# Point mutations in a nanobody against a Halobacillus DUF4367 protein

The target was a DUF4367 domain-containing protein from Halobacillus.

Target sequence: MWKRFGVLIFLLFMISACSSKTHAVPSGYHSYNMEKVSSAVEQLEFQPDLPEYIPVPMISVVSDIYQDEGTELMDLSFYTPDNDLLTIKFSQEEIDTPWIAPEELSILDNIDGFYEDNRFSKKLTWEKDGVTYLMTYRASVASEAGNEQSVTRQQLVEVARSFHS

Starting nanobody sequence: EVQLLESGGGEVQPGGSLRLSCAASGFLSSIDEAAWYRQAPGKQREWVSTITRGGATDYAESVKGRFTISRDNAKNTLYLQMSSLRAEDTAVYYCAAFVFGFNPPDFREYWGQGTLVTVKP

Predicted starting complex, target first:
Amino acid sequence: MWKRFGVLIFLLFMISACSSKTHAVPSGYHSYNMEKVSSAVEQLEFQPDLPEYIPVPMISVVSDIYQDEGTELMDLSFYTPDNDLLTIKFSQEEIDTPWIAPEELSILDNIDGFYEDNRFSKKLTWEKDGVTYLMTYRASVASEAGNEQSVTRQQLVEVARSFHS
Amino acid sequence: EVQLLESGGGEVQPGGSLRLSCAASGFLSSIDEAAWYRQAPGKQREWVSTITRGGATDYAESVKGRFTISRDNAKNTLYLQMSSLRAEDTAVYYCAAFVFGFNPPDFREYWGQGTLVTVKP
């Protein structure tokens, strides 16, 4: 009595190996169109680092490269479905922005930065390898007036850490 | 693009009144939200009042009923009318303006250099 047929086929259909992403995005953070951003950064005369993830879900990103008094700058703007705005500025010079009472904090070992929340926006700045970074977040409504909880200080710091990790 | 200059600060006795002005170099009518902030010696800056483009106002609890924010688009000026002043109102007062762009989406913030208000004890 020999039952030898039909068992060899079922093991071959498991072959669709998904290409694994090497980047685990932490809970509360989001991937973005890094290909588009990397292409925009290639136009710069300097090489900034880029975040591995962002603290908001985005629908688009826009880049703008310009000169200010002979200094090349780049703005990246991330737009969300809820009309939040995350902007990252890159420069080889100090970035002029209004600070009233910024708080010093640590981003990584040997990288310190400054943070301020003025009710309408949250700003975090730091410097690495001759590049100054300014990250600005504003919710679609003023956070203190609207009671909307959105991006936190700690989330901005974690995103900043991801530039250089 | 927008420059802000505060004026009208000075010394006043408790229960007194002052009007602060904030002159804008750009069109105030293009500002989505304008605000007053203050910073007492040794303290963090705090929000005082906001006025929207449409004229809606809001106030910190500590100043409700005593302070009135207003704007005059023809004069390109933001005002803070302060009355029933108290010692704890002593601070440097800053005006701020916020622009929310839509095409493309944008966010800009502008700050004045401040004007000192001193309420004598």
């Amino acid at each position: 009595m020999w039952k030898r047929f039909g068992v060899l086929i079922f093991l071959l259909f498991m072959i669709s190996a998904c290409s694994s992403k090497t980047h685990a995005v932490p809970s509360g953070y989001h991937s973005y169109n890094m290909e588009k951003v990397s292409s925009a950064v290639e136009q710069l005369e300097f090489q900034p680092d880029l975040p591995e993830y962002i603290p908001v879900p985005m629908i688009s990103v826009v880049s703008d490269i310009y000169q200010d008094e002979g200094t090349e700058l780049m703005d990246l703007s991330f737009y969300t479905p809820d009309n939040d705005l995350l902007t990252i500025k890159f420069s080889q010079e100090e970035i002029d922005t209004p600070w009233i009472a910024p708080e010093e904090l640590s981003i990584l070992d040997n990288i310190d930065g400054f943070y301020e929340d003025n009710r309408f926006s949250k700003k975090l700045t730091w410097e690495k390898d001759g590049v100054t970074y300014l990250m600005t977040y504003r919710a679609s409504v003023a956070s203190e007036a609207g009671n909307e909880q959105s991006v936190t200080r700690q989330q901005l710091v974690e995103v900043a850490r991801s530039f250089h990790s | 693009e927008v420059q802000l200059l505060e004026s009208g600060g000075g010394e006043v006795q408790p229960g007194g009144s002052l009007r602060l002005s904030c002159a804008a170099s750009g069109f105030l009518s293009s500002i989505d939200e304008a605000a007053w902030y203050r910073q007492a010696p040794g303290k963090q800056r705090e929000w005082v009042s906001t006025i929207t483009r449409g004229g809606a106002t809001d106030y910190a609890e500590s100043v409700k009923g005593r302070f009135t924010i207003s704007r005059d688009n023809a004069k390109n000026t933001l005002y803070l009318q302060m009355s029933s002043l108290r010692a704890e109102d002593t601070a440097v007062y800053y005006c701020a303006a916020f622009v929310f762009g839509f095409n493309p989406p944008d966010f800009r913030e502008y700050w004045g250099q401040g004007t000192l208000v001193t309420v004598k004890p």

Nothing was tested at the bench, so every structure and every effect on binding below is a model's prediction.

## Variant 1: E109A

E109A was expected to weaken the complex with the target. It trimmed an acidic CDR3 side chain to a methyl group. Neither the starting nanobody nor this variant could be placed reliably on the target, so contacts could not explain the drop. The starting sequence remained the working design.

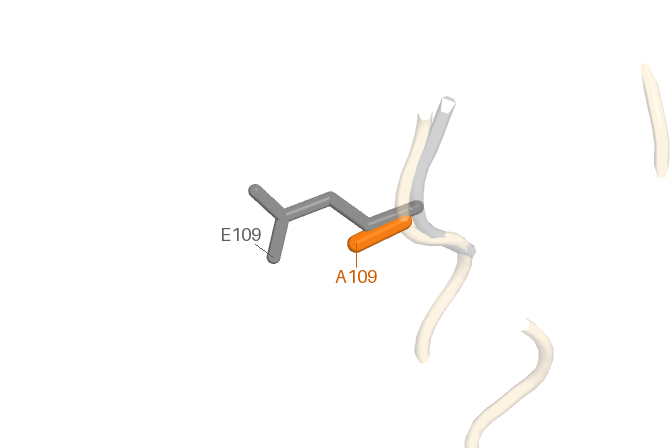
E109A, with the old side chain gray and the new one orange; target residues are blue in close-ups, but none is near enough to draw here. The close-ups each come from a single predicted structure, whose polar contacts are dashed; the text follows the consensus of the predictions, so the two can differ.

## Variant 2: F98D

F98D was a predicted loss for binding and was set aside. It exchanged an aromatic ring in CDR3 for a short carboxylate, which is generally costly to bury. With the binding mode uncertain before and after, that explanation was only a guess.

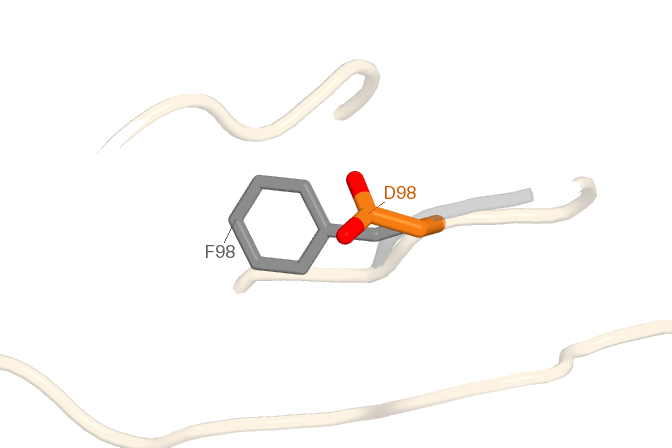
F98D, with no target residue near enough to draw.

## Variant 3: E33Y

With E33Y in place, the binder far outperformed the working design in the model, and a well-defined complex appeared. The new CDR1 tyrosine lay against target F120 and A142 and hydrogen-bonded to the A142 backbone. These nonpolar loop residues probably suited a ring much better than a charged glutamate. E33Y was carried forward.

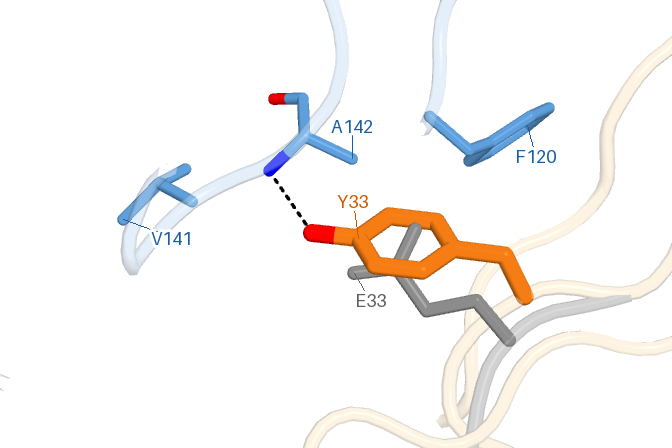
E33Y beside target F120, V141 and A142.

## Variant 4: Y33W

Following Y33W, predicted binding was sharply reduced. Tyrosine had touched target F120 and A142, whereas the tryptophan variant had no dependable placement. Tryptophan is bulkier and lacks the hydroxyl, so it may have fitted this loop poorly. Being aromatic was evidently not enough, and Y33 stayed.

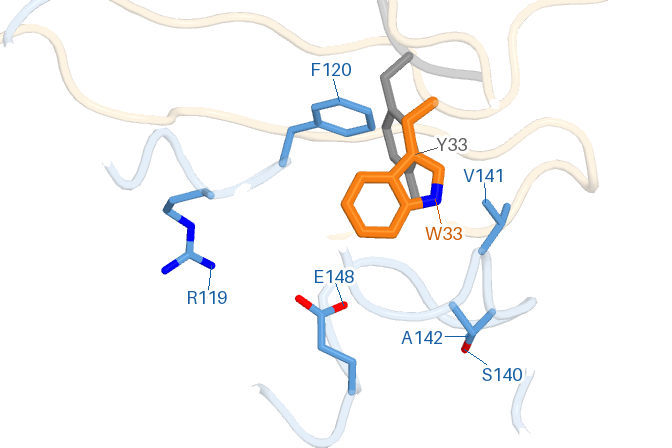
Y33W with target R119, F120, S140, V141, A142 and E148.

## Variant 5: G101H

The mutation modeled here was G101H, and it appeared to impair binding severely. G101 in CDR3 had made a backbone hydrogen bond to target R138, but with histidine the whole arrangement became uncertain. Glycine can adopt backbone angles that strain other residues, and the loop may have needed that freedom to reach the arginine. Glycine was kept.

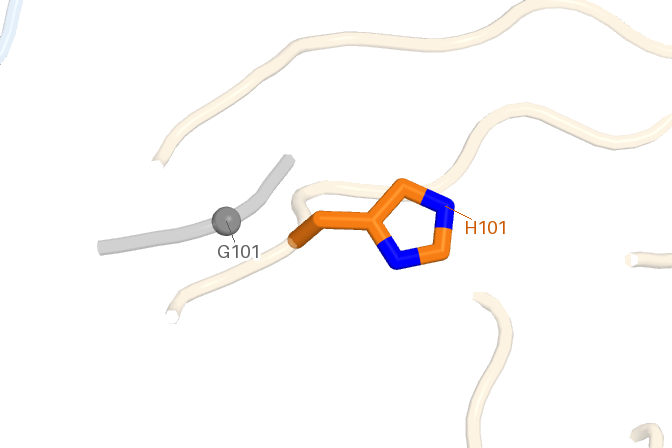
G101H overlaid on the earlier design's pose, with no target residue in drawing range.

## Variant 6: P105R

P105R was expected to weaken the complex greatly. The CDR3 proline had rested against target Y79 and N83, and the model could not settle on a complex once it was replaced. A long, flexible, charged side chain plausibly cost both that compact contact and proline's restraint on the loop. The working design was unchanged.

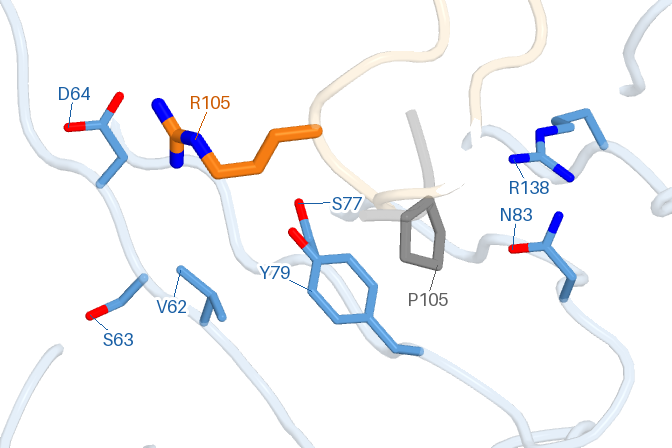
P105R overlaid on the earlier design's pose, near target residues including D64, Y79, N83 and R138.

## Variant 7: A56S

A56S was a computed gain for binding. Neither alanine nor serine at this CDR2 position made a lasting contact with the target, so the interface did not explain it. A hydroxyl might suit an exposed loop or steady its shape, but that is speculation. A56S joined E33Y in the working design.

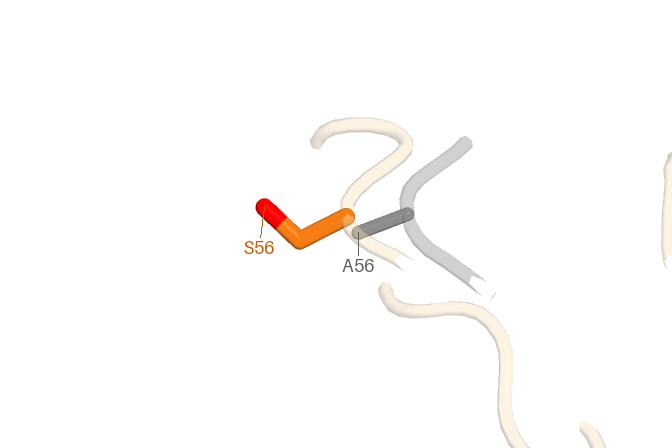
A56S, with no target residue close enough to appear.

## Variant 8: Y33V

With Y33V in place, the binder roughly matched the working design in predicted binding. Valine still touched target F120 but gave up the contact and hydrogen bond with A142. Elsewhere, binder A35 and F107 lost contact with target F120, and binder F100 with target A142, while framework W111 picked up target N118.

The interface seemed to have rearranged around the smaller side chain, which suggested that the tyrosine's hydrogen bond was not indispensable. With no clear advantage from valine, Y33 was retained.

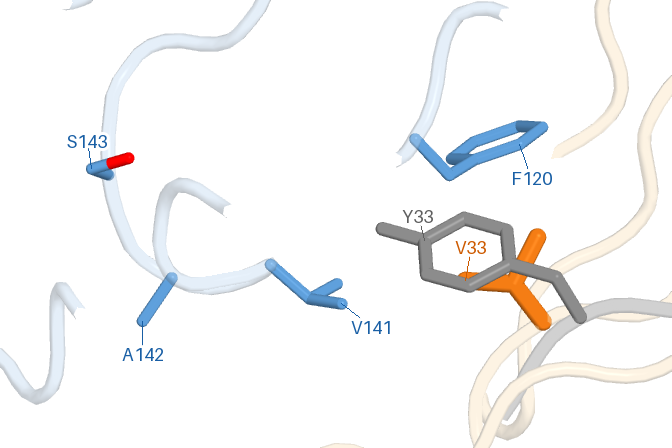
Y33V alongside target F120, V141, A142 and S143.

## Variant 9: A35S

Following A35S, modeled binding was greatly reduced. The CDR1 alanine had sat against target F120, which serine only grazed. Binder Y33 lost both its contact and its hydrogen bond with target A142 and met V141 instead. Framework Q44 parted from target A101, while binder Y37 and F98 gained contacts with target N118.

Those new contacts did not compensate. A hydroxyl was probably unwelcome beside the target's phenyl ring, and the disturbance appeared to spread. The same substitution that had helped away from the interface was costly within it, so A35 stayed.

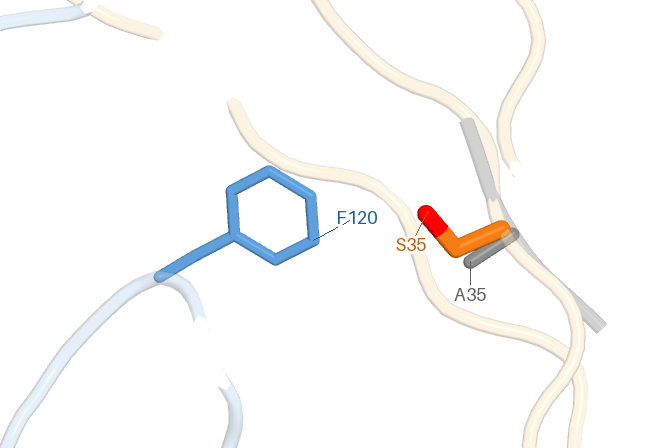
A35S next to target F120.

## Variant 10: Y33L

This variant modeled Y33L, which appeared to impair binding badly and was dropped. The tyrosine's contacts with target F120 and A142 gave way to an unresolved binding mode. Losing the hydrogen bond could not be the whole reason, since valine had lost it too. Shape may have mattered, as leucine branches farther from the backbone than valine and lacks tyrosine's flat face.

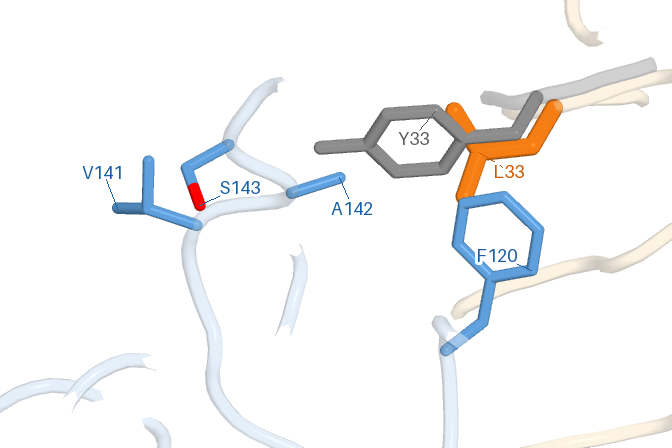
Y33L with target F120, V141, A142 and S143.

## Variant 11: F100L

F100L was expected to leave the complex much weaker. F100 in CDR3 had nestled among target F120, R138, S140, V141 and A142, linking the F120 loop to the stretch that follows R138. With leucine, the nanobody no longer docked convincingly. Leucine is hydrophobic too, but it probably could not span the surface that the ring covered. F100 was kept.

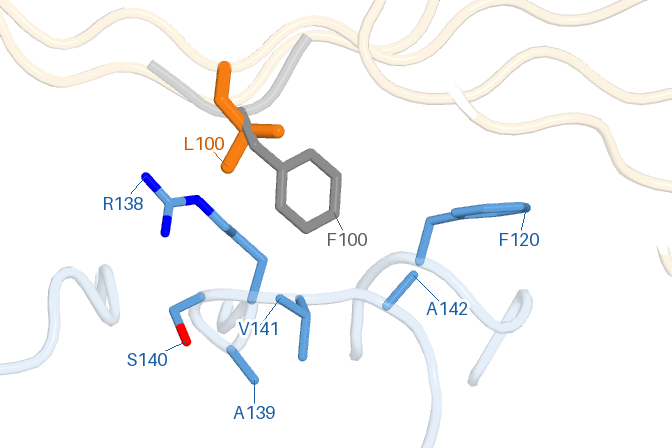
F100L overlaid on the earlier design's pose, with target F120 and R138 through A142.

## Variant 12: F107W

F107W was a large predicted loss for binding. The CDR3 phenylalanine had fitted against target F120, S121, T136 and R138, and the tryptophan variant gave no trustworthy complex. The likeliest reading was that this site, where a target loop met a strand, had room for a phenyl ring but not for the larger indole. The mutation was discarded.

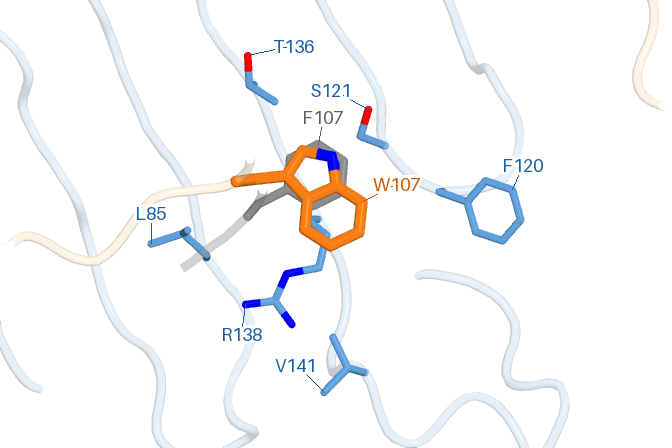
F107W among target L85, F120, S121, T136, R138 and V141.

## Variant 13: F98N

With F98N in place, the binder was predicted to fall far short of the working design. Binder F98 had leaned on target F120, while the asparagine variant could not be positioned with any certainty. A small polar amide was presumably a poor substitute for contact between aromatic rings, consistent with the earlier result for aspartate. F98 remained.

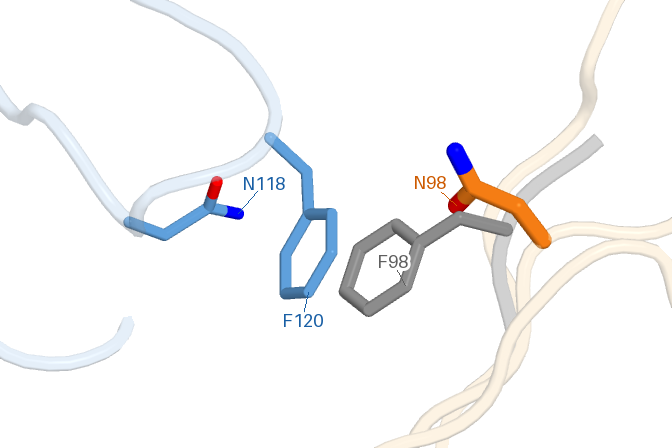
F98N overlaid on the earlier design's pose, beside target N118 and F120.

## Variant 14: F100V

Following F100V, computed binding fell steeply. The ring's broad contact with target F120, R138 and S140 through A142 was replaced by no clear binding mode. Valine is shorter still than leucine, and together the two results suggested that this position needed the reach or flatness of phenylalanine as well as its hydrophobicity. The working design stood.

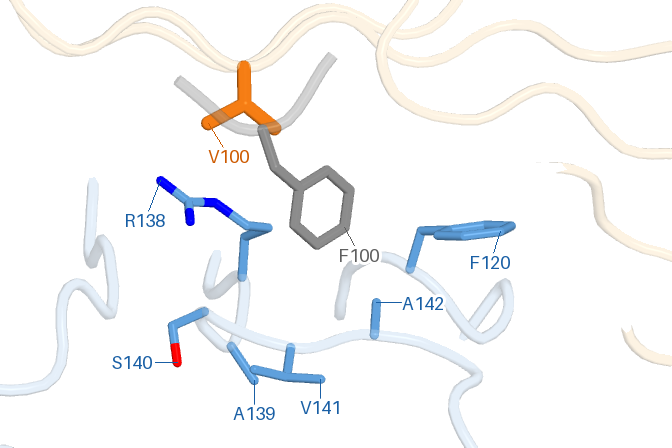
F100V with target F120 and R138 through A142.

## Variant 15: F102T

The change modeled in this case was F102T, and it appeared to enhance binding. Both the old and the new CDR3 residue touched target N83, so no change of partner explained the gain. A small hydroxyl-bearing side chain may have been a better neighbor for that polar asparagine than a large nonpolar ring, although no new hydrogen bond was seen. F102T was added to the working design.

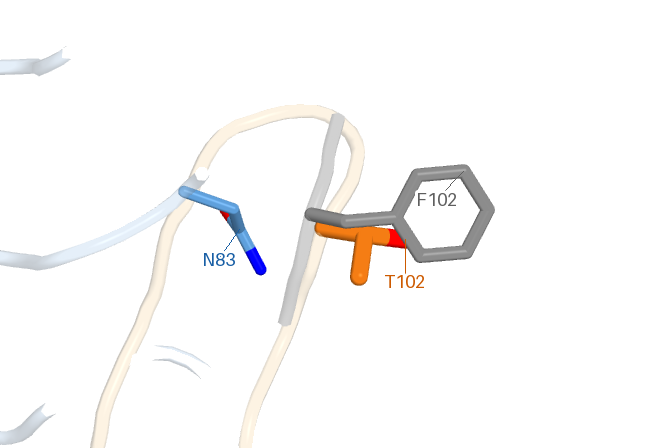
F102T beside target N83.

## Variant 16: F98W

F98W was expected to weaken the complex substantially and was not kept. Phenylalanine had contacted target F120, but tryptophan left the nanobody's position in doubt. The indole may have crowded the binder side chains gathered around that target ring. Since aspartate and asparagine had also fared worse, both size and nonpolar character seemed to matter here.

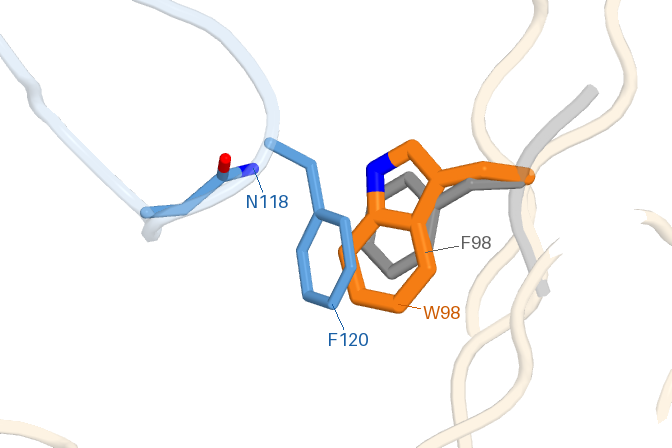
F98W overlaid on the earlier design's pose, with target N118 and F120.

## The final design and what the target wants

The best design overall carried E33Y, A56S and F102T. It was predicted to bind far better than the starting nanobody, and its interface was modeled with confidence.

Final sequence: EVQLLESGGGEVQPGGSLRLSCAASGFLSSIDYAAWYRQAPGKQREWVSTITRGGSTDYAESVKGRFTISRDNAKNTLYLQMSSLRAEDTAVYYCAAFVFGTNPPDFREYWGQGTLVTVKP

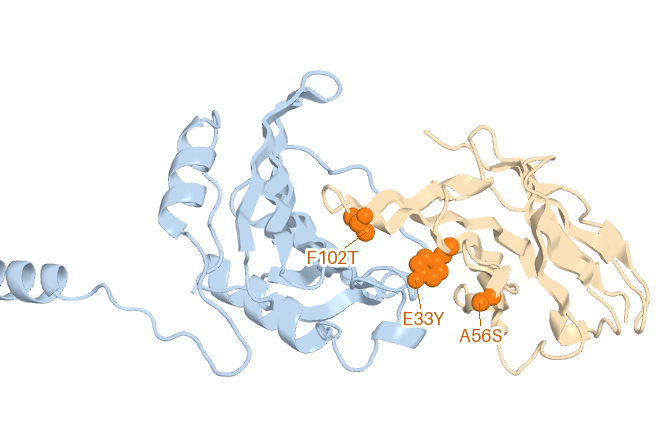
The whole final complex, with the target pale blue, the binder pale orange and the side chains that differ from the start as orange spheres.

Above all, the predictions favored a close-fitting, largely nonpolar shell around target F120, formed by binder Y33, A35, Y37, T50, F98, F100 and F107. Phenylalanine beat every replacement tried at binder positions 98, 100 and 107, and alanine beat serine at 35. Position 33 favored tyrosine, which also reached the backbone of target A142, although valine did about as well.

Target R138 was a second focus, touched by binder F100 and F107 and hydrogen-bonded by the backbones of G101 and D106. The model favored keeping binder G101 and P105, the latter against target Y79, perhaps because both shaped CDR3. Small polar side chains were preferred at binder position 102, beside target N83, and at 56, away from the contact surface.

Binder E109 made a salt bridge with target K123 and a hydrogen bond to N118, which may explain in hindsight why alanine did worse there. Framework Q44, R45 and W111 covered the target loop bearing P98, I100 and A101, and W47 met target R119. Binder D58 lay near the like-charged target E144. Neither D58 nor the framework was varied, so their contributions remained untested.

The predictions argued against tryptophan at binder positions 33, 98 and 107, glutamate or leucine at 33, small polar or acidic residues at 98, serine at 35, and smaller aliphatic residues at 100. Around target F120, fit appeared to count for more than bulk or hydrophobicity alone.